# Side-chain changes in a minibinder against a bacterial PIN toxin

The target is a PIN family toxin from a bacterial toxin-antitoxin system. Its site is a mostly helical surface with an adjoining strand, where hydrophobic side chains lie among charged and polar ones.

Target sequence: MSKPLIVIDTNVFISAQLIEGSTSAQVFDKILQVGNIALSEPLLSEYMNVIYRKKLDKYLSEEKRQAILRKIIENALMFTPTITVGDCRDRKDNIILELAITCGAACIVTGDADLKIMHPFRSIPILSGSEFLTEF

The binder has 69 residues and meets the site with its second and third helices.

Starting binder: MTKKEKDKLTRKFIRESRKELKKLIKQGNKKEAAILLDELIDWLGMKPNKKDRDKIFDLIIKAFVLVRQ

Here is the predicted structure of the unmutated complex.
């Protein structure tokens, strides 16, 4: 029985790493428990760029940054999108949609209003963190 | 270690890692790619300049694709 694939946007991802006990942290932990995180090359690149932002130096030590990267590598599956989506103005949002379609994601988890108004996107639910915790 | 020495070592590491990764991709050698991936992550602790860091990120992504496909 295959576990569901879940796509989370970068803000949910980084909030989960920064704020212990937050909704985003609970979402991240739940995904690792019941499913797999799906990534693509562009989304992983964005994750790494955000993890290493200088303004996060006071919250994230080098040891913690490396631990976050290793956790992603251990728990995520990589997909190469073969389609292009242009439904959103923001390229970062289209990257999320492209990945979700390509991998057959069970849902997208995001707090981004521009993505949430598109729910459901080609039968893929787009859920807030709290909605995800209720349904999974 | 001086900045100049660190930059020189980092660029050598990048060149050697890129060459090794090309070989591992051809072979489909996931085990050795996982070892290289761990070394690439460790090298971020050397705090390379942004250009070199971005090159290491690219190598990490490519190694990860091989390991997790």
């Amino acid at each position: 029985m295959s576990k569901p694939l879940i796509v989370i946007d970068t803000n949910v991802f980084i909030s989960a790493q920064l704020i212990e006990g937050s909704t985003s942290a609970q979402v991240f932990d739940k995904i690792l428990q019941v499913g797999n995180i799906a990534l693509s090359e562009p989304l992983l690149s964005e994750y790494m760029n955000v993890i290493y932002r200088k303004k996060l130096d006071k919250y994230l030590s080098e040891e913690k940054r490396q631990a976050i990267l290793r956790k992603i590598i251990e728990n995520a599956l990589m997909f190469t999108p073969t389609i292009t989506v242009g439904d959103c103005r923001d390229r970062k949002d289209n990257i999320i949609l492209e990945l979700a379609i390509t991998c057959g994601a069970a849902c997208i988890v995001t707090g981004d209003a521009d993505l949430k108004i598109m729910h459901p996107f080609r039968s893929i639910p787009i859920l807030s963190g709290s909605e995800f915790l209720t349904e999974f | 270690m001086t900045k100049k020495e660190k930059d020189k070592l980092t660029r050598k590491f990048i060149r050697e890692s890129r060459k090794e990764l090309k070989k591992l991709i051809k072979q489909g050698n996931k085990k050795e790619a996982a070892i290289l991936l761990d070394e690439l992550i460790d090298w971020l602790g050397m705090k390379p300049n942004k250009k070199d860091r971005d090159k290491i990120f690219d190598l990490i992504i490519k190694a990860f694709v091989l390991v997790r496909q």

None of these binders has been made or assayed, and all structures and binding outcomes are computed. Each trial alters the best design so far, called the baseline, and is compared with it.

## Trial 1: F57W

Binder F57, in helix 3, rests against target M48 and Y52. The predicted verdict on F57W is reduced binding. Tryptophan keeps both contacts and adds target N49, but binder G45 loses its backbone hydrogen bond to target E62. The larger ring may shift the binder on the site.

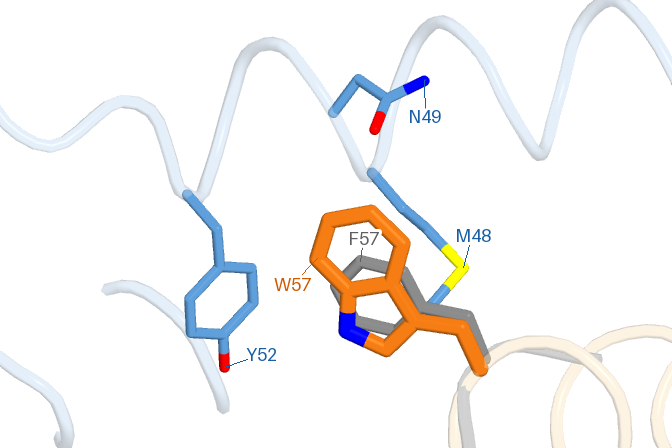
F57W beside target M48, N49 and Y52, with the old side chain gray, the new one orange and target residues blue. In every panel, a dashed line is a polar contact in that particular model; only those that persist from model to model count as bonds in the text.

## Trial 2: D38E

Binder D38, in helix 2, holds target R70 through a salt bridge and a backbone hydrogen bond. In a word, the prediction for D38E is worse. The salt bridge survives, but the hydrogen bond goes, and binder I41 loses target L69. Since the charge is unchanged, the extra length is the likely problem.

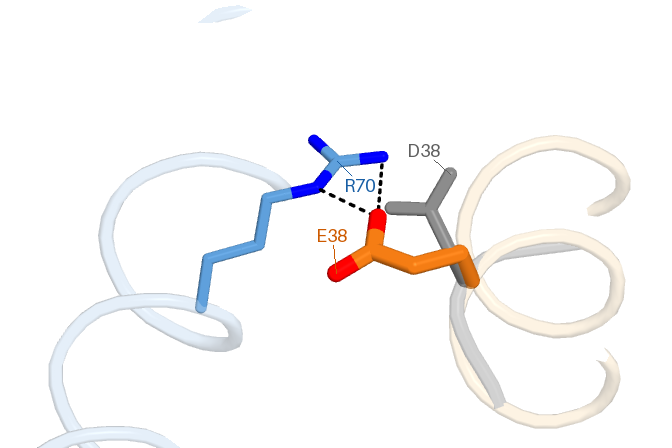
D38E beside target R70.

## Trial 3: L44P

Binder L44, in helix 2, lies against target Y52. Under L44P, predicted affinity for the target goes down sharply. The variant cannot be placed reliably on the site. Proline lacks a backbone amide hydrogen and probably distorts the helix, besides removing the leucine's fit.

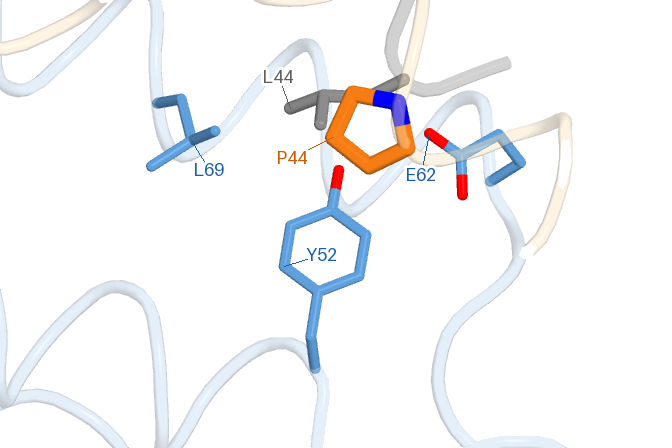
L44P with target Y52, E62 and L69.

## Trial 4: I60Q

Binder I60, in helix 3, contacts target M48. The computed verdict on I60Q is greatly reduced binding. Glutamine only grazes target M48 and L69, while binder G45 and F64 lose target E62 and A76, respectively. A polar amide seems a poor replacement for isoleucine against this hydrophobic patch.

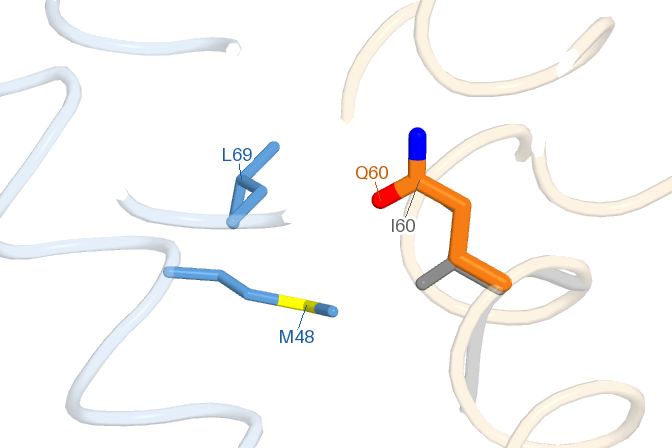
I60Q near target M48 and L69.

## Trial 5: F57Y

F57Y adds a hydroxyl to the binder ring that meets target M48 and Y52. Summed up briefly, the prediction is much worse. No dependable bound arrangement emerges, so contacts cannot explain the loss. There may be no room for a hydroxyl at the tip of this rigid ring.

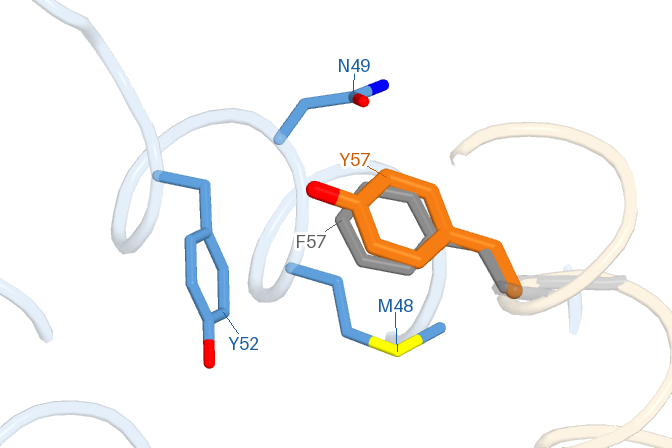
F57Y with target M48, N49 and Y52.

## Trial 6: F64Q

Binder F64, in helix 3, touches target L44, I73, A76 and M78. With F64Q, modelled affinity goes down. Glutamine keeps all but target A76 and hydrogen bonds to the backbone of target I73. That bond may not repay the cost of placing an amide among nonpolar groups.

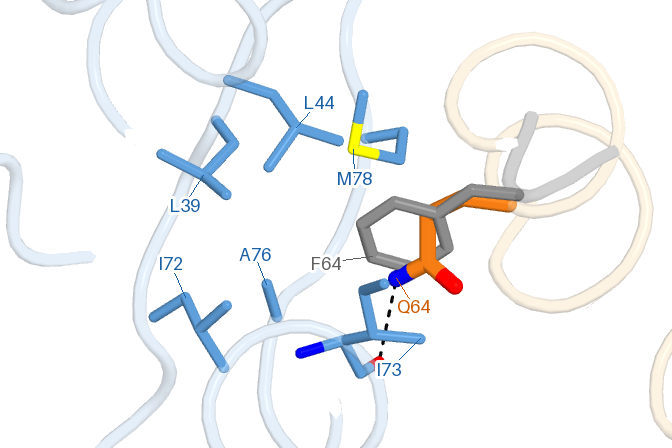
F64Q among target L44, I73, A76 and M78.

## Trial 7: L40M

Binder L40, in helix 2, has no persistent contact with the target. The verdict on L40M is improved predicted binding. Methionine has no lasting contact either, and binder F64 loses target A76, so the interface does not explain the gain. Better packing within the binder is one possibility. L40M enters the baseline.

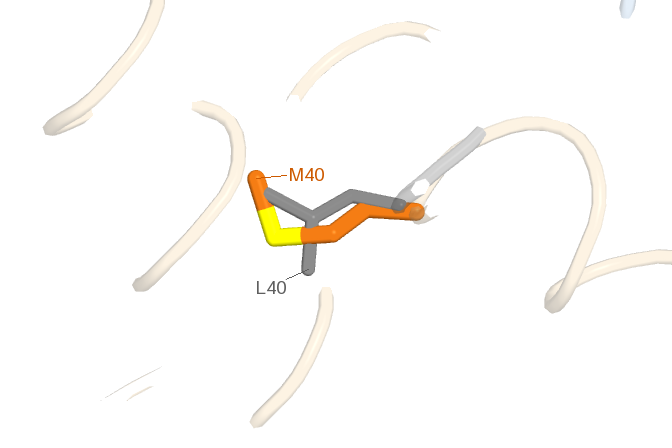
L40M, with no target residue near enough to draw.

## Trial 8: F57I+F64R

Both changes fall in helix 3, where binder F57 meets target M48 and Y52, and binder F64 now meets target L44, I72, I73 and M78. In short, F57I+F64R is predicted to be far worse. Its position on the target is uncertain. Burying a charge at position 64 or introducing a branched side chain at 57 could be responsible, but this trial cannot separate them.

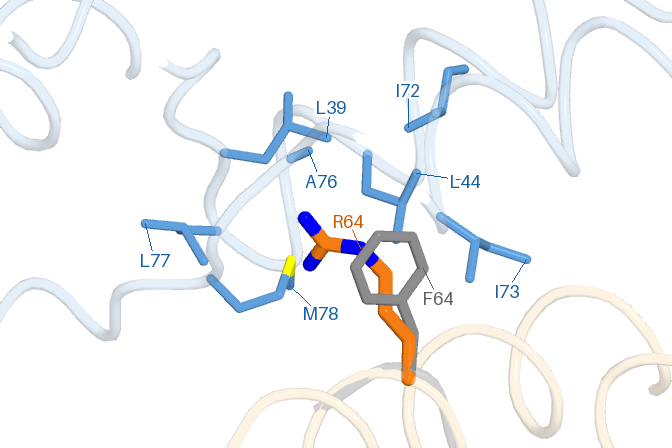
F64R, with the variant laid onto the earlier design's pose, near target L44, I72, I73 and M78.

## Trial 9: E39K+V65R

Binder E39, in helix 2, has no stable target partner, while binder V65, in helix 3, touches target E41. Under E39K+V65R, predicted affinity goes up. Binder K39 also lacks a stable partner, but R65 forms a salt bridge with target E41 and leans on target M78. Binder F64 gains target L39. The new charge pair is a plausible cause, though neither change is tried alone. Both join the baseline.

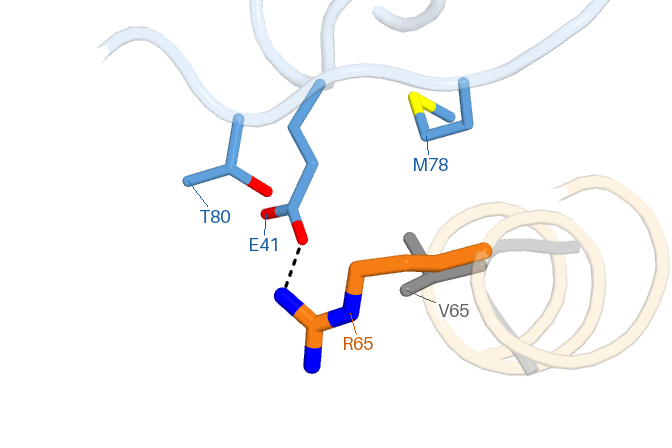
V65R beside target E41, M78 and T80.

## Trial 10: D42P+R53G

Binder D42, in helix 2, forms a salt bridge with target R70. Binder R53, in helix 3, lies against target Y52 and hydrogen bonds to its backbone. The modelled verdict on D42P+R53G is much weaker binding. Proline merely brushes target Q66, glycine holds no lasting contact, and the backbone hydrogen bonds involving binder D38 and I41 disappear. Lost contacts and destabilized helices probably both contribute, with each change's share unknown.

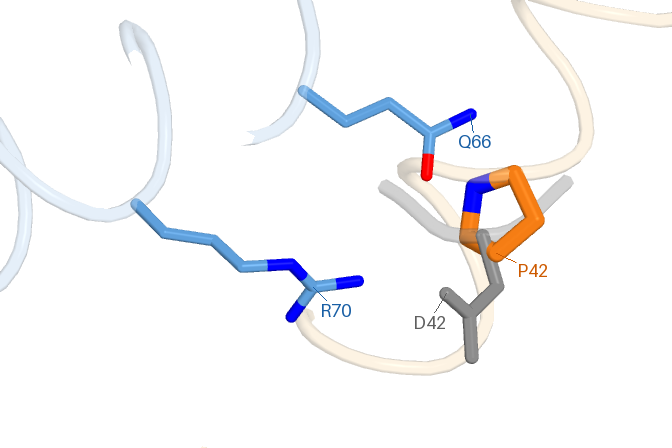
D42P near target Q66 and R70.

## Trial 11: F64L

In this baseline, binder F64 reaches target L39, L44, I72, I73, A76 and M78. The one-word prediction for F64L is worse. Leucine keeps only target I73 and M78. Binder I60 also loses target M48, and binder R65 and R68 lose interactions with target M78. Leucine's branched shape may sit awkwardly here and unsettle its neighbors.

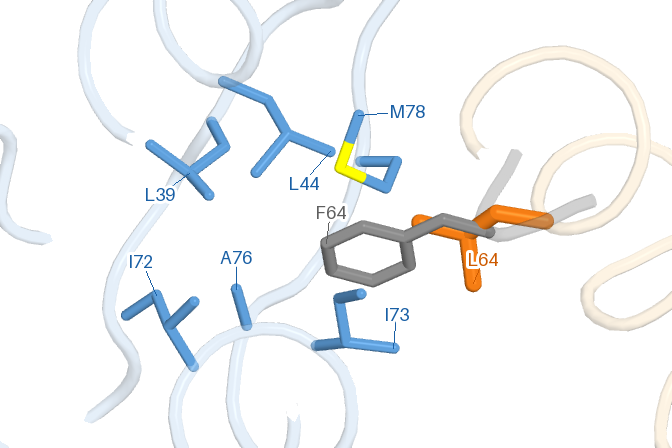
F64L among target L39, L44, I72, I73, A76 and M78.

## Trial 12: F57K

F57K puts a flexible, charged side chain in place of the binder ring against target M48 and Y52. Under this change, expected affinity holds roughly steady. Lysine keeps both contacts and hydrogen bonds to target N49, amid gains and losses elsewhere. Its hydrocarbon stem apparently stands in for the ring. The baseline keeps F57.

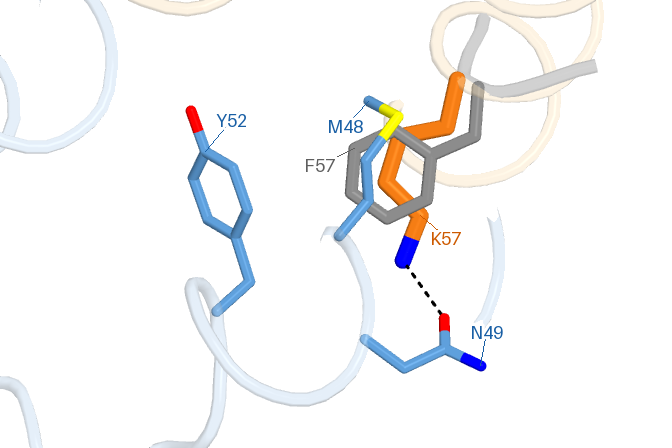
F57K beside target M48, N49 and Y52.

## Trial 13: F64A

F64A cuts back to a methyl group the binder side chain that spans target L39, L44, I72, I73, A76 and M78. The computed verdict is improved binding. Alanine touches only target I73. Binder R68 gains packing against target M78, while binder R65 loses it and binder R53 no longer rests on target Y52. These contacts do not readily explain the gain, though a very small residue may let helix 3 settle more comfortably. F64A is carried forward.

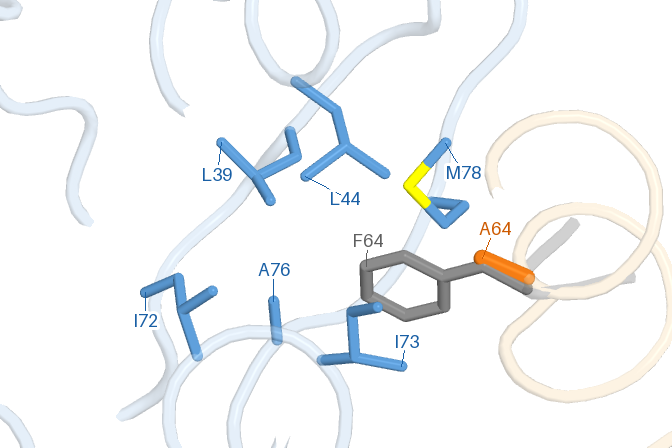
F64A with target L44, I73, A76 and M78.

## Trial 14: L37R

Binder L37, in helix 2, sits against target I73. Put in a word, the modelled result of L37R is worse. Arginine still touches target I73, but binder A64 loses its contact with that residue and binder R68 its hydrogen bond to it. Binder D38 gives up its salt bridge with target R70 and lies near the like-charged target E74. The long, charged side chain seems to disturb the surrounding fit.

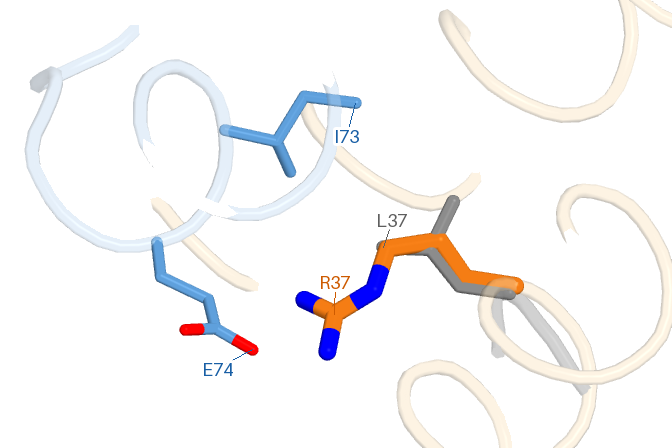
L37R near target I73 and E74.

## Trial 15: D38N

D38N removes the charge from the binder aspartate that makes a salt bridge and a backbone hydrogen bond with target R70. Under D38N, predicted affinity stays about level. Asparagine forgoes the salt bridge but still hydrogen bonds to target R70. Together with D38E, this suggests that length matters more than charge here. The baseline keeps D38.

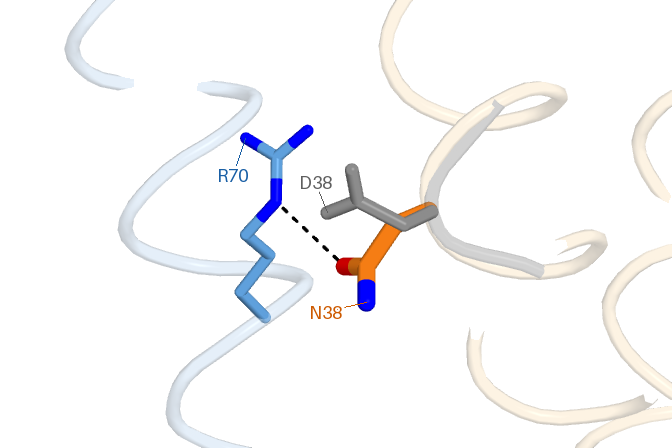
D38N beside target R70.

## Trial 16: L44Y

L44Y replaces the binder leucine against target Y52 with an aromatic residue. The predicted verdict is severely reduced binding. The complex is too uncertain to read contacts from. Tyrosine may be too bulky, and with proline also faring badly, the position appears sensitive to shape. Binder L44 stays.

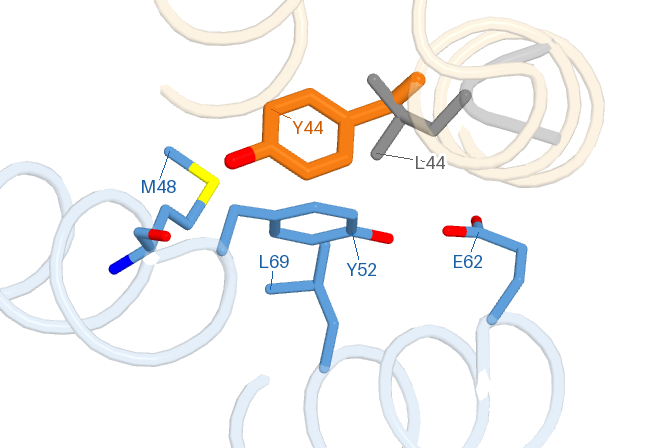
L44Y, laid onto the earlier design's pose, with target M48, Y52, E62 and L69.

## The final design: E39K+L40M+F64A+V65R

The best design is the baseline set in trial 13. It is predicted to bind far better than the start, and its interface is modelled with confidence.

Final binder: MTKKEKDKLTRKFIRESRKELKKLIKQGNKKEAAILLDKMIDWLGMKPNKKDRDKIFDLIIKAARLVRQ

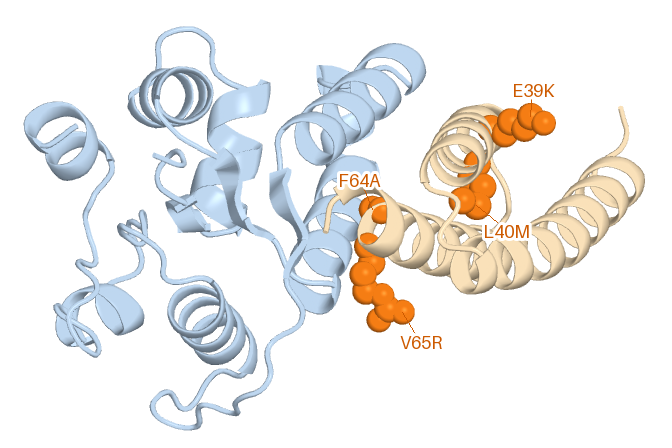
The whole final complex, with the target pale blue, the binder pale orange and side chains that differ from the start as orange spheres.

## What this target wants from a binder

The predictions favor a hydrophobic center. Binder L37 covers target I73, binder L44 and F57 meet target Y52, and binder F57 and I60 meet target M48. Position 57 accepts phenylalanine or lysine. Binder I41 and I61 also pack broadly, although neither is varied. At position 64, alanine does best of the residues tried, despite touching less than phenylalanine.

Around that center, the favored design offers polar partners. Binder D38 and D42 face target R70, with asparagine an adequate substitute at 38. Binder R65 pairs with target E41, and binder R68 hydrogen bonds to the target backbone at I73, E74, A76 and M78. Away from direct contact, binder M40 is favored, while K39 is supported only together with R65.

The predictions argue against tryptophan or tyrosine at binder position 57, glutamine at 60, glutamine or leucine at 64, arginine at 37, glutamate at 38, and proline or tyrosine at 44. They also disfavor the pairs F57I+F64R and D42P+R53G.